Scientist: The target is the flagellar assembly factor FliW from Bacillaceae: MDISTKYNGMISVEEEQFFHFESGLPAFEDEHVFVLLPLEEGAPFFVLQSIKSKEVAFICVEPFNYVAEYKVELPDSLLKSLCINSQEEVAILVLLTIKEPFQDSTANLQAPIVLNAQNKLGKQFVINESAYQTKQAIFKEMAVKGGE

The starting design is an 87-residue minibinder: NSFSSSSFDDLNGFDSENEPFEKASESQIESAVKEFKRELKKKRKKANKKSLKKLDKLEKLAKKYVKKKNLLKLYLLIFYLFYLKVQ

Where do they meet?

Colleague: The binder's helix 5 lies on a hydrophobic surface that includes target F45, I59, I98 and F102, bordered by the acidic E40 and E100. Binder helix 1 and the following loop reach target P26, F28 and L95. All structures and binding effects here are computed predictions, not laboratory measurements.

Scientist: The first step is D9->K in helix 1, where the aspartate grazes target K135. What happens?

Colleague: It is predicted to be tolerated, with no gain. The lysine rests against target F28, while binder L11 trades target P26 for T134. Only advantageous edits enter the parent sequence, the best design so far, so D9 stays.

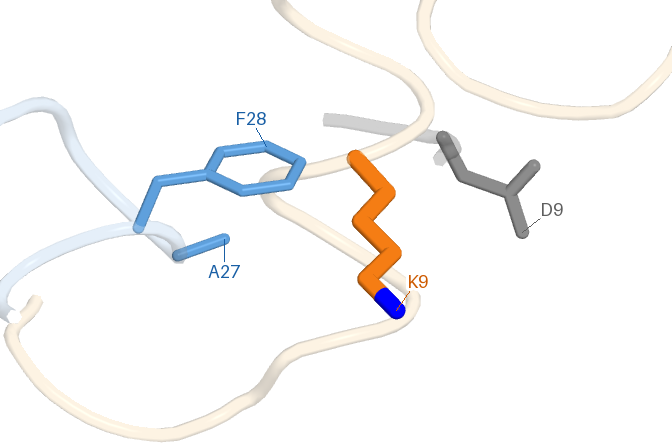
D9->K near target A27 and F28, with the old binder overlaid on the new pose, the old side chain gray, the new orange and target residues blue. In every panel, a dashed line is a polar contact in that particular model; some don't hold up in repeat predictions, and the text doesn't count them.

Scientist: What about D9->F, at that same spot beside target K135?

Colleague: The prediction is again neutral. The ring meets target A27. Since acidic, basic and aromatic residues fare alike, this position probably contributes little.

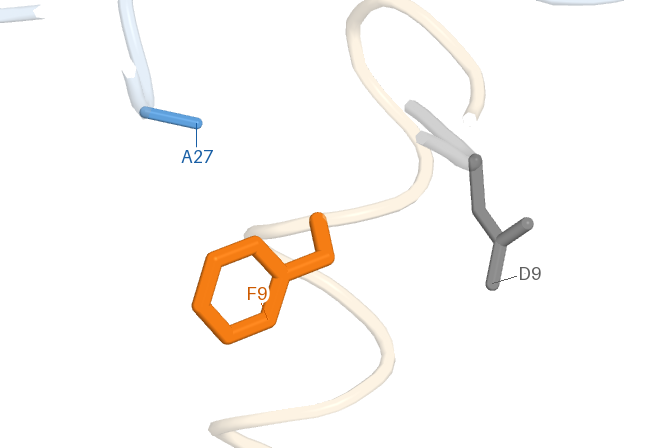
D9->F near target A27, with the old binder overlaid on the new pose.

Scientist: In helix 5, I78 only brushes target M142. How does I78->F fare?

Colleague: It is predicted to be tolerated. The larger ring settles against M142, but that contact apparently adds little.

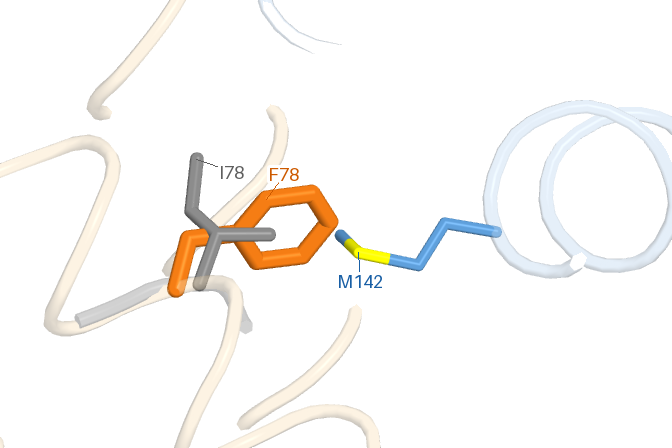
I78->F beside target M142.

Scientist: Its neighbor F79 sits against target F102, F139 and M142. And F79->I?

Colleague: That is predicted to be advantageous, and it enters the parent sequence. Isoleucine keeps those partners and adds target F45, while binder I78 reaches target F102 and binder Y83 reaches target F139. A smaller, branched side chain may let the helix seat better.

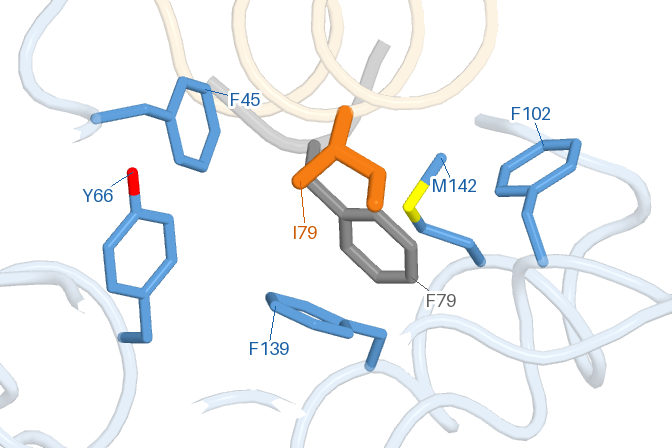
F79->I among target F45, Y66, F102, F139 and M142.

Scientist: L72, also in helix 5, contacts target Y7, I59 and I98. What does L72->F do?

Colleague: This edit is predicted to be damaging. The ring has the same partners, but binder I79 loses target F102. Extra bulk may disturb the fit farther along the helix.

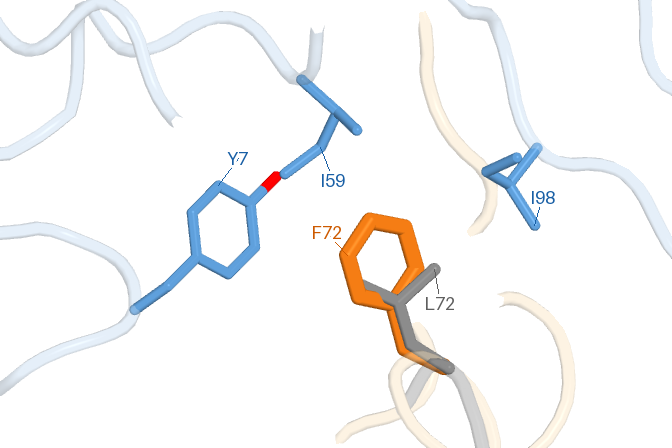
L72->F among target Y7, I59 and I98.

Scientist: Binder I78 now leans on target F102. What about I78->L?

Colleague: No real change is predicted. Leucine keeps that contact, although binder I79 loses it. Either aliphatic shape seems adequate here.

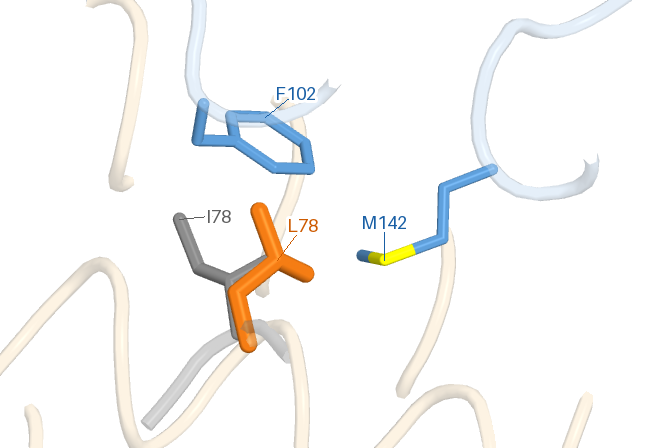
I78->L near target F102 and M142.

Scientist: L77 in helix 5 lies against target E40. How about L77->K?

Colleague: It comes out as damaging in the prediction. Lysine forms a salt bridge with E40, but binder K73 loses target L39, and binder Y80 loses target F45. The charge pair probably fails to repay the lost hydrophobic packing.

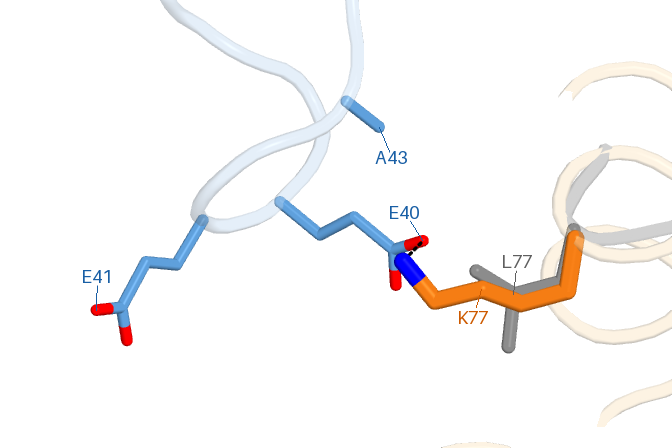
L77->K beside target E40, E41 and A43.

Scientist: Back in helix 1, D10 skims target K135. What follows from D10->T?

Colleague: Threonine is predicted to be tolerated. It only grazes target T134, so little seems to be at stake.

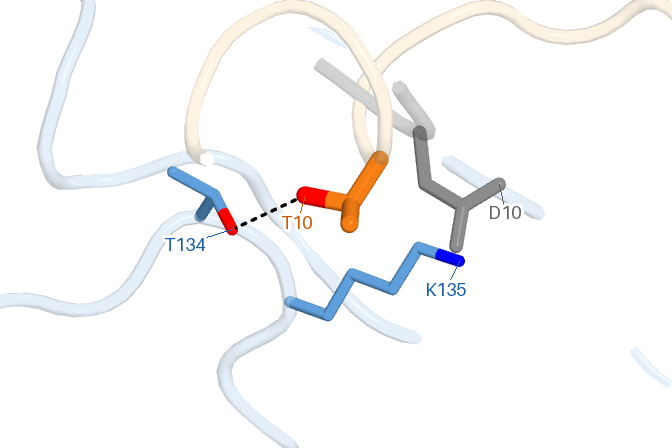
D10->T near target T134 and K135.

Scientist: Y75 in helix 5 contacts target I98 and F102 and hydrogen-bonds to E100. What about Y75->H?

Colleague: The predicted effect is damaging. Histidine keeps F102 but loses I98 and the hydrogen bond. The smaller, more polar ring probably covers this hydrophobic patch less well.

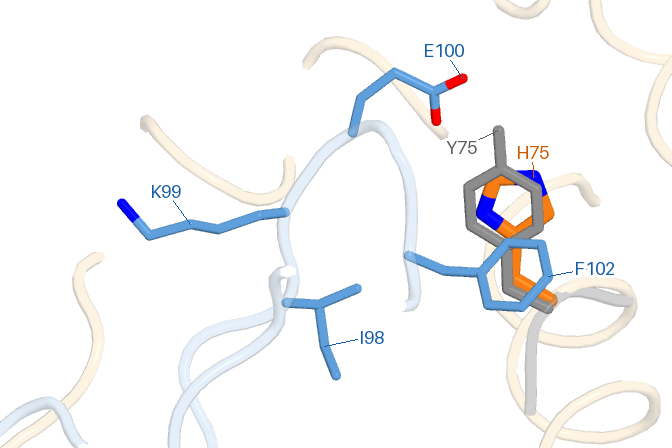
Y75->H with target I98, K99, E100 and F102.

Scientist: Farther along that helix, F82 touches target E141, M142 and G147. And F82->Y?

Colleague: That step is predicted to be neutral. Tyrosine retains only M142, which suggests the other contacts matter little.

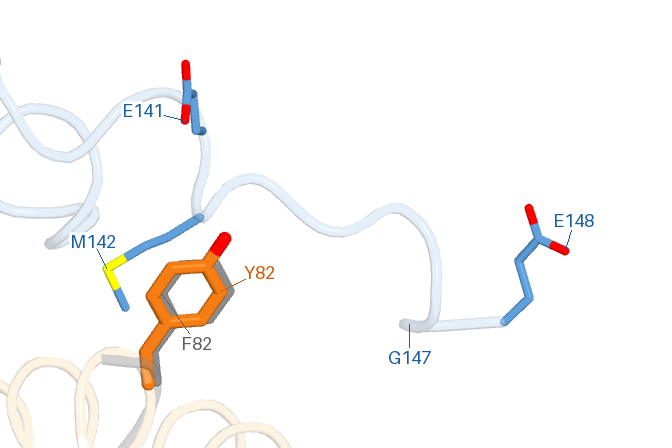
F82->Y near target E141, M142, G147 and E148.

Scientist: What if Y75->R replaces the tyrosine against target I98, E100 and F102?

Colleague: Arginine is predicted to be damaging. It makes a salt bridge with E100 and keeps F102 but, like histidine, gives up I98. Matching the charge seems a poor substitute for that packing.

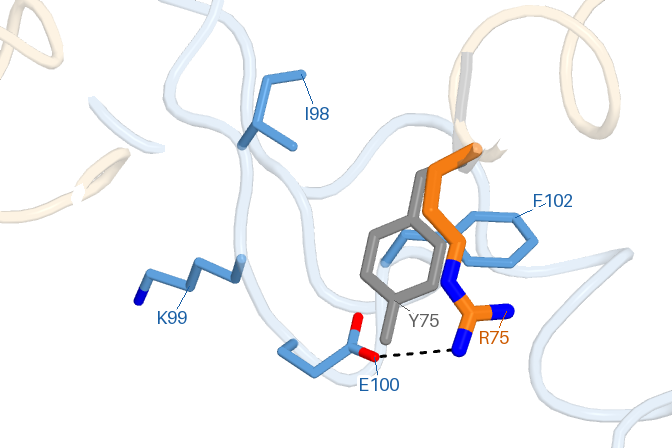
Y75->R with target I98, K99, E100 and F102.

Scientist: E19 in helix 2 forms a salt bridge with target K6 but sits near the like-charged target E55. How does E19->N fare?

Colleague: It is predicted to be damaging. Asparagine removes the repulsion but hardly reaches K6, and binder F21 loses target K99. The salt bridge may be worth more than the repulsion costs.

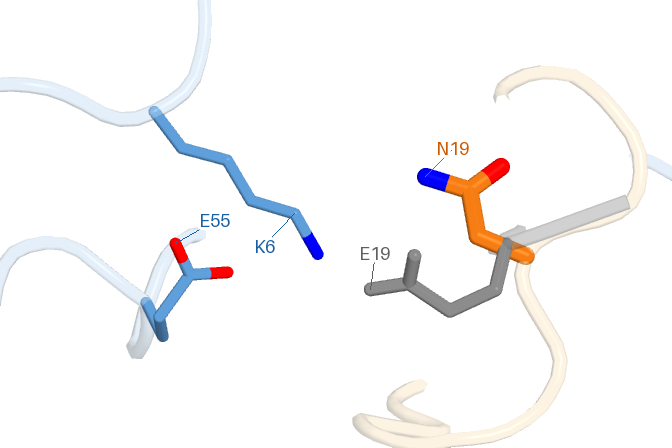
E19->N near target K6 and E55.

Scientist: What about F82->I, replacing the ring beside target E141, M142 and G147?

Colleague: Predicted to be advantageous, it joins I79 in the parent sequence. The new side chain meets target F102, and binder helix 4 gains contacts with target E41 and G42, though binder I79 loses target F102 and M142. The benefit may come from a broader resettling of the binder.

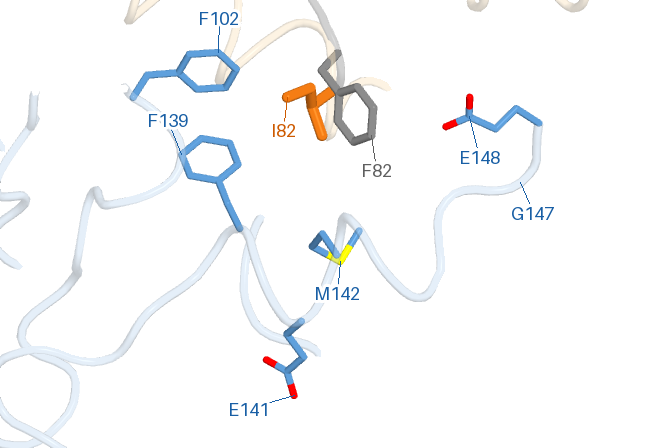
F82->I with target F102, F139, E141, M142, G147 and E148.

Scientist: Y80 in helix 5 rests on target A43, P44 and F45. What does Y80->W do?

Colleague: Tryptophan is predicted to be advantageous and is carried forward. It covers target G42, A43 and P44, leaving F45. Binder K73 gains a hydrogen bond to the backbone of target Y7, and helix 4 exchanges its recent contacts for one from binder K57 to the backbone of target E41. The broad indole plausibly suits a loop whose small residues leave it accessible.

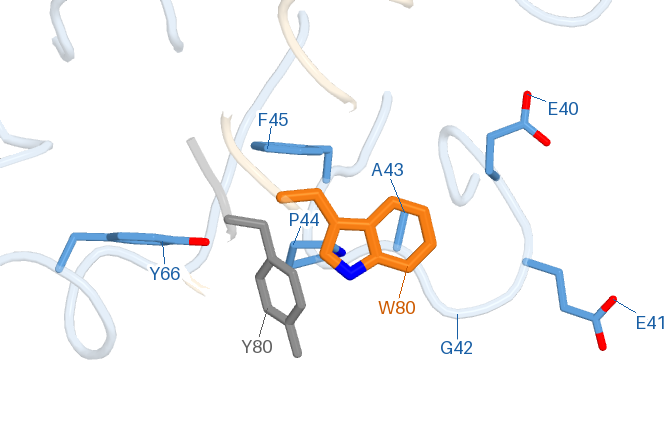
Y80->W beside target residues E40 through F45 and Y66.

Scientist: Binder I82 now contacts target F102 and M142. And I82->Y?

Colleague: It is predicted to be tolerated, so I82 stays. Tyrosine keeps M142 and swaps F102 for target E141, while binder Y83 loses its hydrogen bonds to the target backbone and bonds to the E141 side chain. The contacts don't explain why tyrosine matches phenylalanine earlier and isoleucine now.

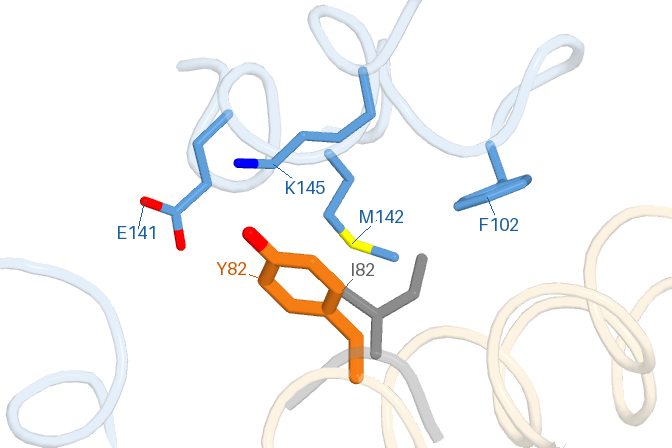
I82->Y near target F102, E141, M142 and K145.

Scientist: N12 in helix 1 touches target L95 and hydrogen-bonds to target Q124 and the P26 backbone. What about N12->M?

Colleague: The prediction is essentially unchanged. Methionine lies against P26, its backbone bonds to target N108, and the backbone of binder G13 bonds to target T97. These may offset the lost interactions.

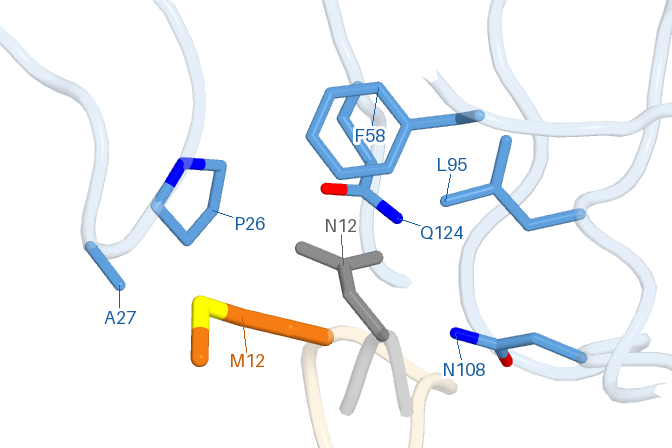
N12->M among target P26, A27, F58, L95, N108 and Q124.

Scientist: How does L72->N fare, where leucine meets target Y7, I59 and I98?

Colleague: A damaging effect is predicted. Asparagine holds only I98. Together with the phenylalanine result, this suggests a pocket that needs both hydrophobic character and moderate size.

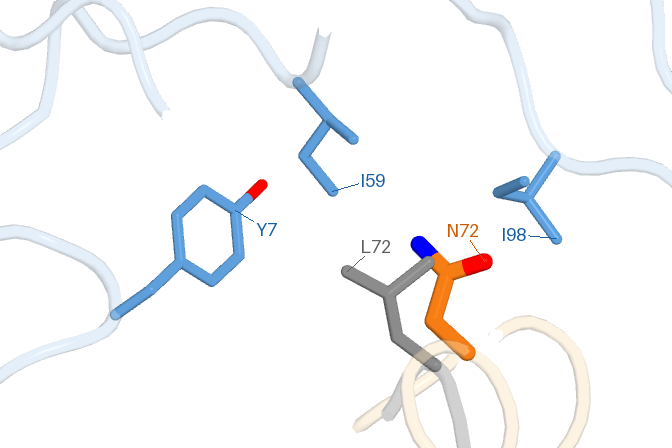
L72->N among target Y7, I59 and I98.

Scientist: The binder's loop residue F14 lies on target F28 and F58. What happens with F14->Y?

Colleague: It is predicted to be tolerated. Yet tyrosine has no lasting target contact, and binder N12 loses target L95 and Q124. This region may contribute less than its contacts suggest.

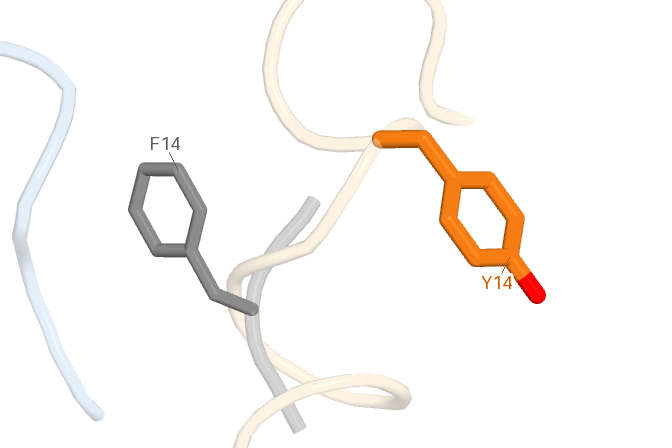
F14->Y with the old binder overlaid on the new pose and no target residue near enough to draw.

Scientist: And Y75->L, where tyrosine lies against target I98, E100 and F102 and hydrogen-bonds to E100?

Colleague: Leucine is predicted to be tolerated, leaving the parent sequence unchanged. It keeps the packing without the hydrogen bond, while binder Q28 bonds to E100 instead. Unlike histidine and arginine, it retains I98, so hydrophobic coverage probably matters more than the hydroxyl.

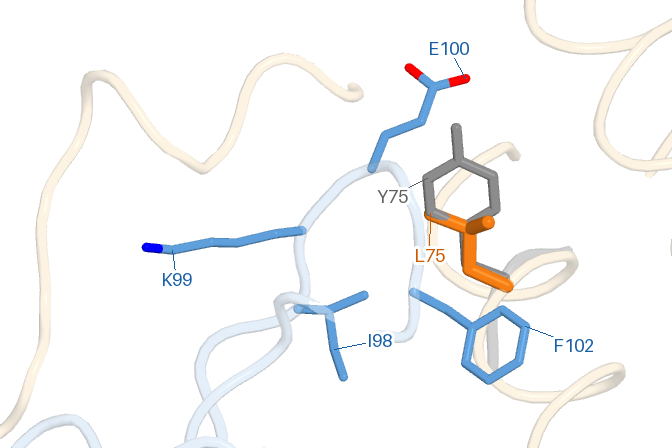
Y75->L with target I98, K99, E100 and F102.

Scientist: Which design is best overall?

Colleague: The one carrying F79->I, F82->I and Y80->W. It is predicted to be far better than the start, with a confidently modelled interface: NSFSSSSFDDLNGFDSENEPFEKASESQIESAVKEFKRELKKKRKKANKKSLKKLDKLEKLAKKYVKKKNLLKLYLLIIWLIYLKVQ

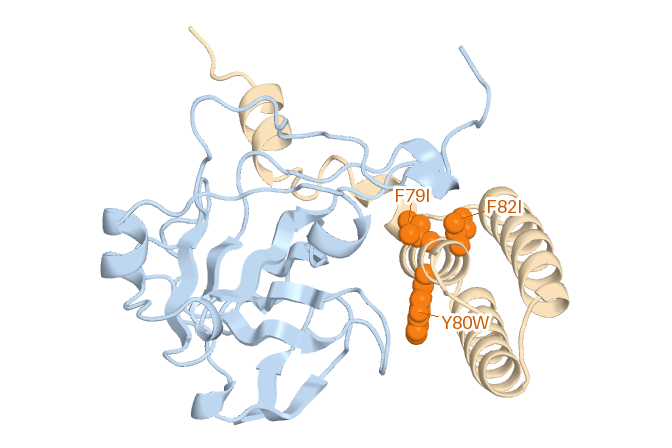
The final complex, with the target pale blue, the binder pale orange and side chains that differ from the start as orange spheres.

Scientist: So what does this target want from a binder?

Colleague: The predictions favor a well-fitted hydrophobic face on helix 5. That means leucine at binder position 72, tyrosine or leucine at 75 to cover target I98, isoleucine at 79 near target F45, and tryptophan at 80 over the target's G42 to P44 loop. Isoleucine suits position 82, though tyrosine is comparable in the final setting. Binder L76 and Y83 also line the interface, but no edit tests them. In helix 2, the predictions favor keeping binder E19, while the edits in helix 1, the following loop and position 78 make little difference.

They disfavor a bulky ring or a short polar residue at 72, and giving up hydrophobic packing at 75 or 77, even for a salt bridge to target E100 or E40.